Student: The binder covers a surface of helix, exposed strand edge and loops on a histidine kinase from the Bacteroidota/Chlorobiota group.

The target sequence is: MNKNGAIIIIEDDADDQEFFSEVFKELNYKNEIIFFNDGQEALDYLIGNSIEPFIVISDINMPKLNGLELRKQIHENESLRLKTIPYLFFTTSAAQEAVIEAYSKSIQGFFVKPSSFEGLKSTMKTIVEYWQKCESPNFVE

The starting minibinder, 78 residues long, is: GRPLTLEEKVQKLVEYFLPLMEDAYELFRREVEDPSYEQILYQSVDVPAEGKLYFVQLTATITKNSFKFEINVEEIPQ

Co-folded model of the target and the binder:
Amino acid sequence: MNKNGAIIIIEDDADDQEFFSEVFKELNYKNEIIFFNDGQEALDYLIGNSIEPFIVISDINMPKLNGLELRKQIHENESLRLKTIPYLFFTTSAAQEAVIEAYSKSIQGFFVKPSSFEGLKSTMKTIVEYWQKCESPNFVE
Amino acid sequence: GRPLTLEEKVQKLVEYFLPLMEDAYELFRREVEDPSYEQILYQSVDVPAEGKLYFVQLTATITKNSFKFEINVEEIPQ
């Protein structure tokens, strides 16, 4: 896990991208914040970039390559280093639980996207602080 | 030392991750005003034990007013 790596946000709505951007500006983390409009652009970036990101935060519902399909392709087509990246989904609809369960082995988080600035800020803060504290578990045999 | 059992390995995962998930809950409840907002944290680990491979997932479901912790263990066919 590269805790100094970029925070990647996959969101096709420009107003929602700006919403995330304003939240992260106020939180003022040192991590670079990188936006992609769709899963294919994010996949191309992850394949072509040697520097591992910190976390990926993805809308589950995207028009070209949905977030679950993106995660599946990263798992199948990428180096082992990309499998250690926390991959988090968000949605406004709990009806997608069965779809999320189908990818549960590769999912590290899920949240309902808050509609308020303070709600999104608090949610992003709890996510970043949690993953900043996490280490890979090591079992001594 | 003998190899750890599946139960012992799961217990070590819980001992490490549960406090971190509880810290996330305490921050969320302090910072979030709307009780309808929800966050789910997963920690998923492939655990070799007892000659088999297991998928172990620890799940915390967090709202302003609730914290639920679950353990799911499933054998992975090899």
């Amino acid at each position: 896990m590269n805790k100094n790596g970029a925070i990647i946000i996959i969101e096709d709505d420009a107003d929602d991208q700006e919403f995330f951007s304003e939240v992260f500006k106020e939180l003022n983390y040192k991590n670079e914040i990188i936006f992609f409009n769709d899963g294919q652009e994010a996949l191309d970036y992850l394949i072509g970039n040697s520097i591992e990101p910190f976390i990926v935060i993805s809308d589950i519902n995207m028009p070209k390559l949905n977030g679950l399909e993106l995660r599946k392709q990263i798992h199948e087509n990428e180096s082992l280093r990309l499998k250690t990246i926390p991959y988090l989904f968000f949605t406004t609809s709990a009806a997608q639980e069965a779809v999320i369960e189908a990818y549960s082995k590769s999912i590290q988080g899920f949240f309902v996207k808050p509609s308020s600035f303070e709600g999104l800020k608090s949610t992003m803060k709890t996510i970043v602080e949690y993953w900043q504290k996490c280490e890979s578990p090591n079992f001594v045999e | 030392g003998r190899p750890l059992t599946l139960e012992e390995k799961v217990q070590k995962l819980v001992e490490y991750f549960l406090p971190l998930m509880e810290d996330a809950y305490e921050l969320f409840r302090r910072e979030v005003e709307d009780p309808s907002y929800e966050q789910i944290l997963y920690q998923s680990v492939d655990v070799p034990a007892e000659g088999k491979l297991y998928f172990v997932q620890l799940t915390a479901t967090i709202t302003k007013n609730s914290f639920k912790f679950e353990i799911n263990v499933e054998e992975i066919p090899q």

How do they fit together?

Tutor: All the structures and outcomes here are computed predictions about the interface, not measurements. The binder's first helix lies along the target from Ser122 to Phe139, and its first strand pairs with the target's backbone from Gln108 to Val112. Each mutant is compared with the reference, the best design so far.

Student: Take Ile40→Val with Ser44→Asn, in that strand. Ile40 pairs with and rests against target Phe110, while Ser44 grazes target Ile107. Is predicted binding weaker or stronger?

Tutor: Stronger, so this becomes the reference. Val40 keeps the same contacts, and Asn44 hydrogen-bonds to the target backbone at Ser104, Lys105 and Ile107. Its amide plausibly suits that loop, though neither swap is tested alone.

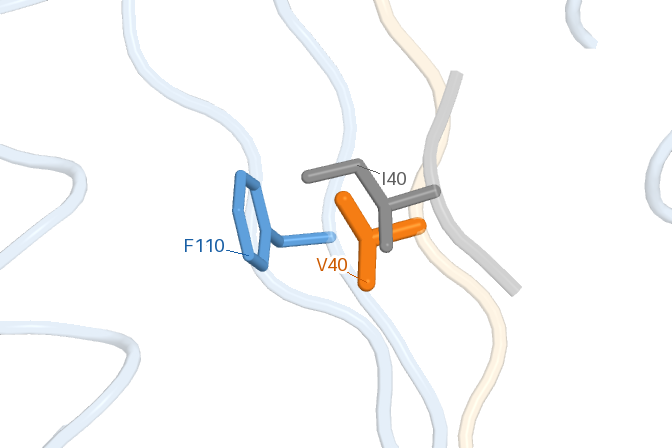
Ile40→Val beside target Phe110, with the old side chain gray, the new one orange and the target blue. These views use one predicted model apiece and draw its polar contacts as dashes; a bond that most other predictions lack is treated as absent in the text.

Student: Binder loop residue Tyr37 touches target Pro114 and hydrogen-bonds to Ser115. With Tyr37→Asp, is the binder expected to become less sticky?

Tutor: No, about equally sticky, and the reference stays. Asp37 keeps the Pro114 contact without the bonds to Ser115, suggesting those are dispensable.

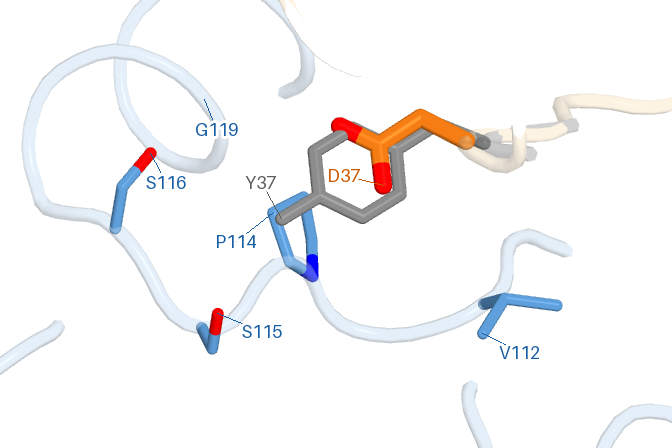
Tyr37→Asp near target Pro114 and Ser115.

Student: Binder Asn44 holds the backbone of the target loop around Lys105. Would Asn44→Arg tighten or loosen the modelled grip?

Tutor: Loosen it. Arginine bonds to the same three target residues, so those bonds alone aren't enough. Perhaps a long, positive side chain is costly to hold beside Lys105.

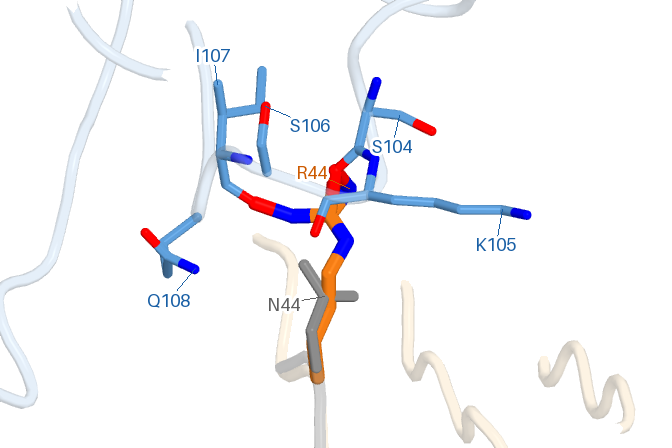
Asn44→Arg at the target loop from Ser104 to Gln108.

Student: Phe28 in the binder's helix leans on target Thr126. Gln39 in its strand hydrogen-bonds to that threonine and touches Ile127. Does Phe28→Thr with Gln39→Leu compromise recognition?

Tutor: Yes, predicted recognition suffers badly. The mutant cannot be placed reliably on the target, so there are no new contacts to interpret, and neither swap can be singled out.

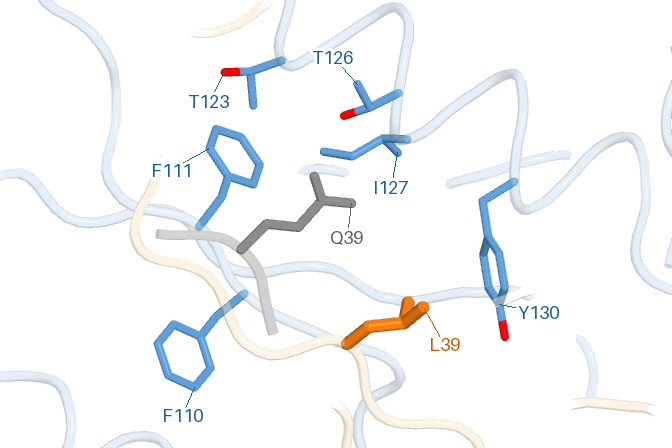
Gln39→Leu, with the mutant laid onto the earlier design's pose, near target Phe111, Thr126 and Ile127.

Student: And Phe28→Thr alone, removing the ring that meets target Thr126: weaker or stronger?

Tutor: Neither, by prediction, so Phe28 stays. Thr28 hardly reaches Thr126, but binder Tyr37 now bonds to it and touches target Thr123, which may compensate.

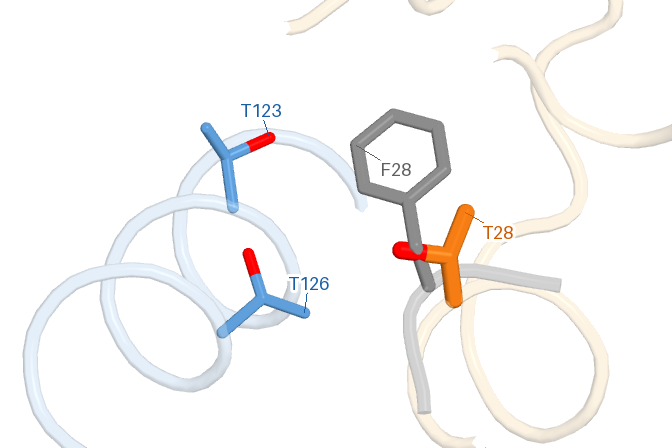
Phe28→Thr opposite target Thr123 and Thr126.

Student: Met21 in the binder's helix and Leu41 in its strand both touch target Tyr130. Do Met21→Trp and Leu41→Trp together make it less sticky?

Tutor: Yes, less sticky in the model. Trp21 hydrogen-bonds to Tyr130, and Trp41 spreads onto target Phe111, Thr126 and Ile127. Yet binder Leu20, Ala24 and Leu27 each lose a contact, so the added bulk may prop the helix away.

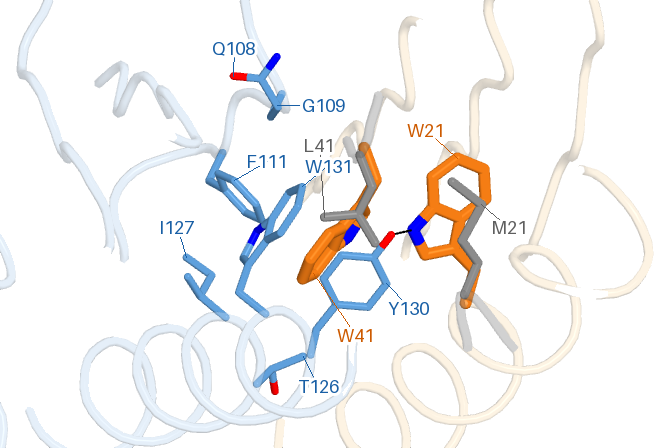
Leu41→Trp and Met21→Trp around target Phe111, Thr126, Ile127 and Tyr130.

Student: Back to binder Asn44 and its bonds to the target loop. Would Asn44→Thr tighten or loosen the grip?

Tutor: It is predicted to loosen it. Thr44 only brushes target Ile107 and Gln108, and the bonds vanish. Threonine is probably too short to replace the amide.

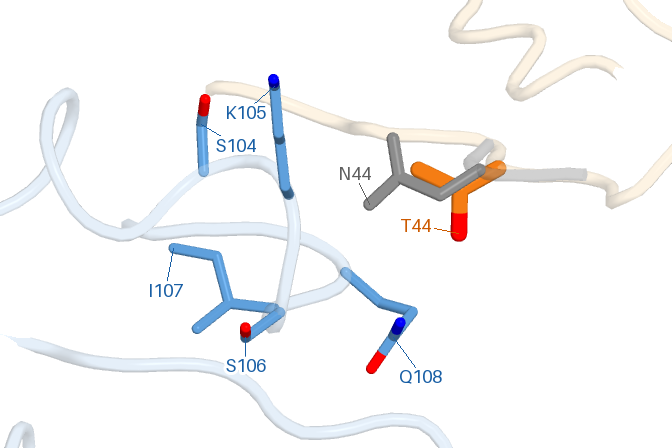
Asn44→Thr near target Lys105, Ile107 and Gln108.

Student: Lys12, in the reference's helix, just skims target Phe139. Does Lys12→Arg compromise recognition?

Tutor: No, computed recognition is essentially unaffected, and lysine stays. Arginine also skims Phe139, so exchanging positive side chains at this margin seems to matter little.

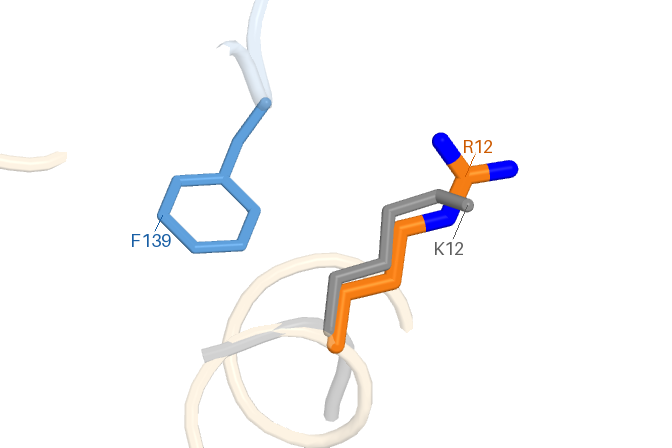
Lys12→Arg beside target Phe139.

Student: Gln43, in the binder's strand, hydrogen-bonds to target Tyr130 and lies against Trp131. Is binding weaker or stronger with Gln43→Lys?

Tutor: Weaker, the prediction says. Lys43 finds no lasting contact with the target. A charged tip probably suits this aromatic patch less than a neutral amide does.

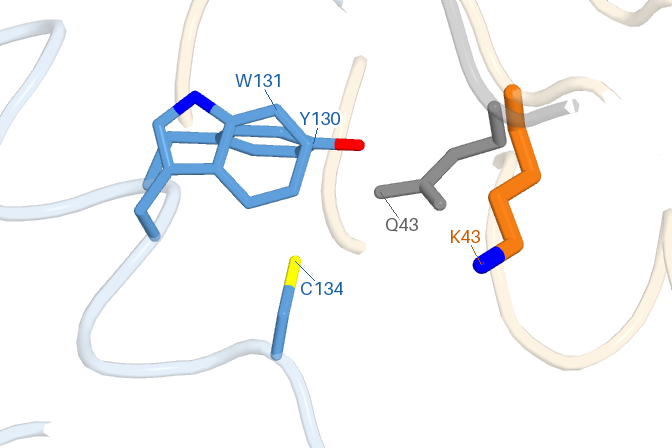
Gln43→Lys near target Tyr130, Trp131 and Cys134.

Student: Suppose that same glutamine, against target Tyr130 and Trp131, becomes aromatic. Is the Gln43→Trp mutant less sticky?

Tutor: Yes, it is expected to be less sticky. Trp43 touches target Trp131 and Ser136 but makes no bond to Tyr130. Both replacements lose that bond, which suggests it matters.

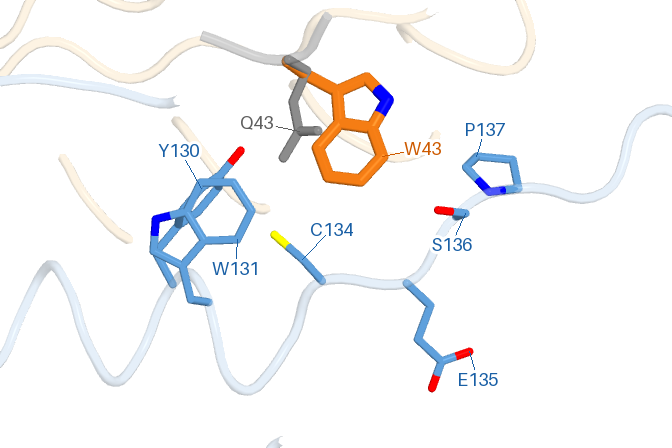
Gln43→Trp among target Tyr130, Trp131 and Ser136.

Student: Glu31, in the binder's helix, has a salt bridge to target Lys125 and a backbone hydrogen bond to Ser122. Would Glu31→Met tighten or loosen the grip?

Tutor: Loosen it, as modelled. Met31 settles against target Ser122 and Thr123, while binder Asp23 loses its salt bridge to target Lys133, and binder Ala24 and Leu27 lose contacts. The cost may lie in that wider disturbance of the helix.

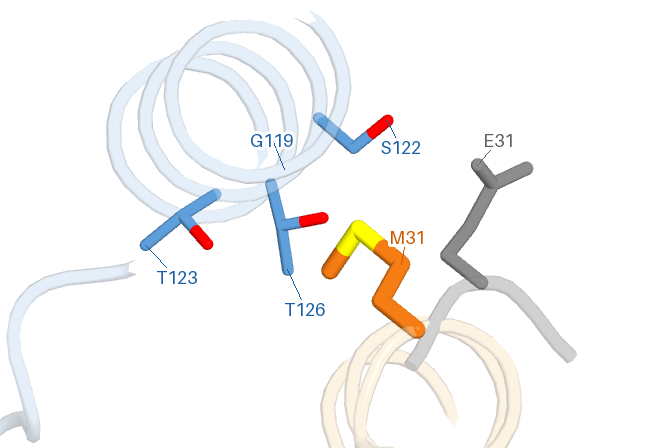
Glu31→Met, with the old binder laid onto the new pose, near target Ser122 and Thr123.

Student: Phe55, on the binder's second strand, rests against target Lys105. Does Phe55→Asp compromise recognition?

Tutor: No, predicted recognition is about the same, so the reference stands. Asp55 forms a salt bridge with Lys105, apparently an even trade for the ring's packing.

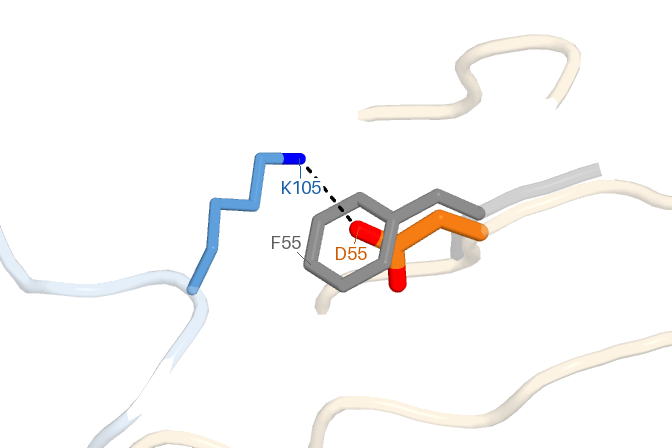
Phe55→Asp beside target Lys105.

Student: Leu20 in the binder's helix nestles against target Tyr130, Lys133 and Cys134. Val32, in the following loop, grazes target Ser122 and Thr123. Does Leu20→Tyr with Val32→His reduce stickiness?

Tutor: Yes, computed stickiness falls. Tyr20 keeps the same partners and His32 hydrogen-bonds to Thr123, but binder Tyr16 and Asp23 lose their bonds to target Lys133. The larger residues may unsettle their neighbours, though I can't separate their effects.

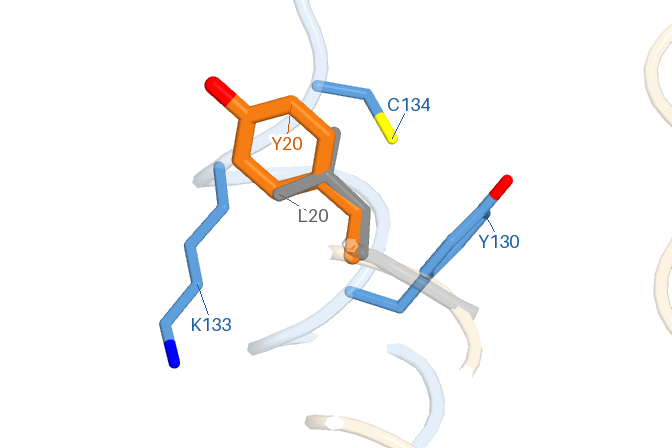
Leu20→Tyr against target Tyr130, Lys133 and Cys134.

Student: Glu38, in the binder's first strand, pairs backbones with target Val112 and sits close to target Glu97. Weaker or stronger with Glu38→Lys?

Tutor: Stronger in the prediction, and this is the new reference. Lys38 keeps the pairing, lies against Val112 and forms a salt bridge with Glu97. Turning repulsion into attraction is the likely reason.

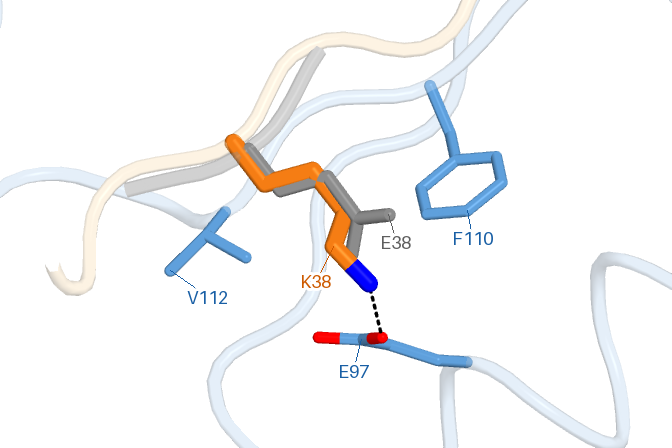
Glu38→Lys near target Glu97, Phe110 and Val112.

Student: Binder Glu31 still bridges to target Lys125 and contacts Ser122. Does reversing its charge, Glu31→Lys, compromise recognition?

Tutor: No, modelled recognition hardly changes, and Glu31 stays. Lys31 loses the bridge and only brushes Ser122. That bridge therefore seems dispensable, and its loss is unlikely to explain the methionine result.

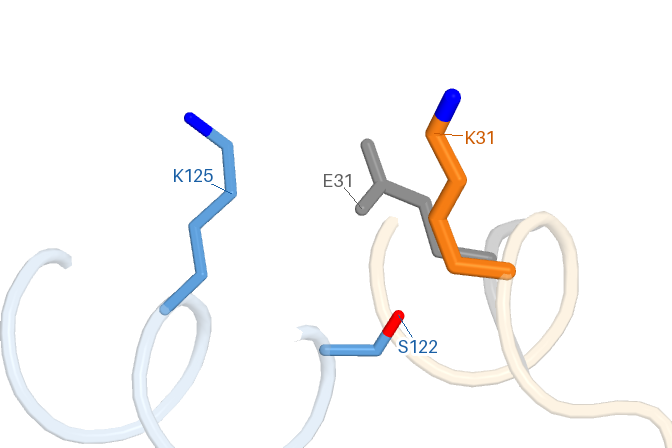
Glu31→Lys near target Ser122 and Lys125.

Student: Binder Gln39 hydrogen-bonds to target Thr126 and touches Ile127. Would Gln39→Leu by itself tighten or loosen the grip?

Tutor: Tighten it, by prediction, so leucine joins the reference. It sits against both residues, and nonpolar packing probably serves this spot better than the hydrogen bond.

Student: Then why does it fare so poorly alongside Phe28→Thr?

Tutor: Leu39 may need the binder's Phe28 ring, since both meet target Thr126. But the reference now also carries Lys38, so the comparison isn't clean.

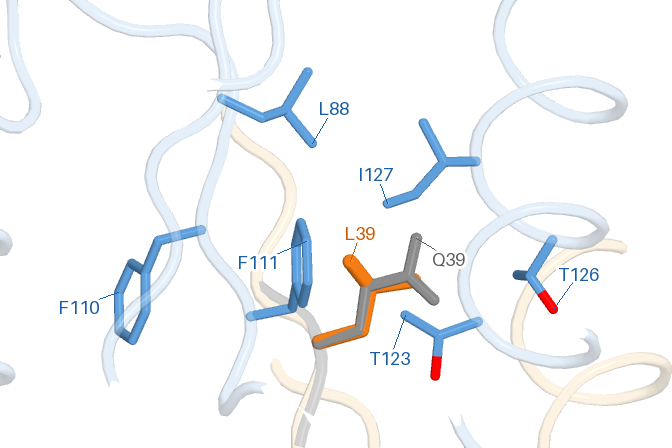
Gln39→Leu among target Phe111, Thr123, Thr126 and Ile127.

Student: Binder Tyr37 touches target Pro114 and Gly119 and bonds to Ser115, while binder Leu41 meets target Tyr130. With Tyr37→Ile and Leu41→Arg, is the binder less sticky?

Tutor: Yes, far less sticky in the model. Ile37 keeps only Pro114. Arg41 bonds to the backbone of target Gln108 and lies against Tyr130 and Trp131. Burying a charge there may be costly, but either swap could contribute.

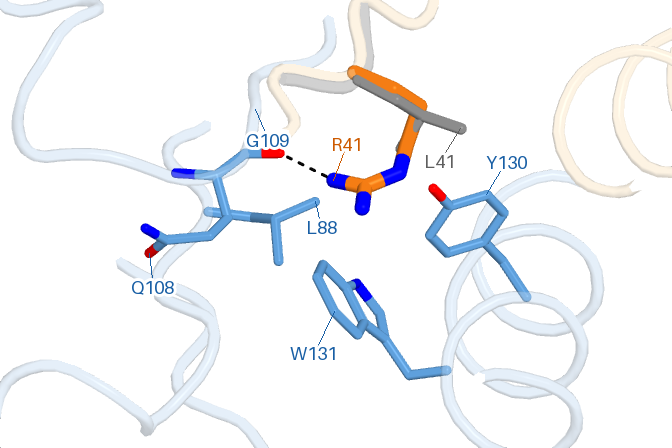
Leu41→Arg near target Gln108, Tyr130 and Trp131.

Student: Which design comes out best overall?

Tutor: The one carrying Glu38→Lys, Gln39→Leu, Ile40→Val and Ser44→Asn. It is predicted to bind far better than the start, and its interface is modelled with confidence.

Its sequence is: GRPLTLEEKVQKLVEYFLPLMEDAYELFRREVEDPSYKLVLYQNVDVPAEGKLYFVQLTATITKNSFKFEINVEEIPQ

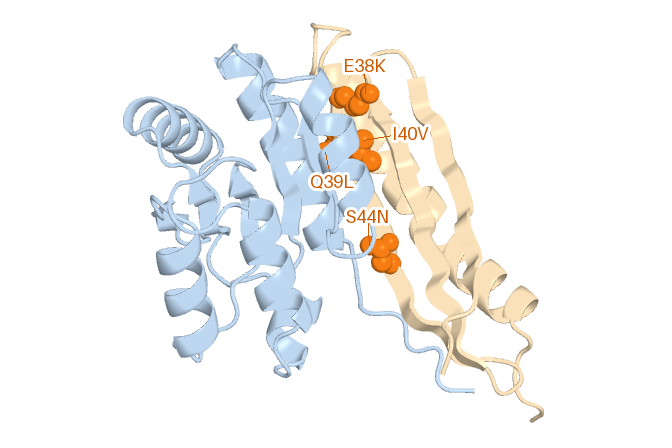
The whole final complex, with the target pale blue, the binder pale orange and side chains that differ from the start as orange spheres.

Student: So what does this target want from a binder?

Tutor: The predictions favor a strand whose positions 38, 40 and 42 pair with the backbone of target Val112, Phe110 and Gln108. Along it, they favor a positive side chain at 38 facing target Glu97 and a nonpolar one at 39 against target Thr126 and Ile127. Neutral amides suit 43, which bonds to target Tyr130, and 44, which bonds to the loop around target Lys105. Modest nonpolar residues at binder positions 20, 21, 24 and 41 surround target Tyr130.

Binder positions 12, 28, 31, 37 and 55 each tolerate a swap, though tolerance alone may not hold in combination. The predictions argue against a negative charge at 38, methionine at 31, lysine or tryptophan at 43, and arginine or threonine at 44. More tentatively, since the evidence comes from paired swaps, they favor keeping extra bulk and charge away from target Tyr130.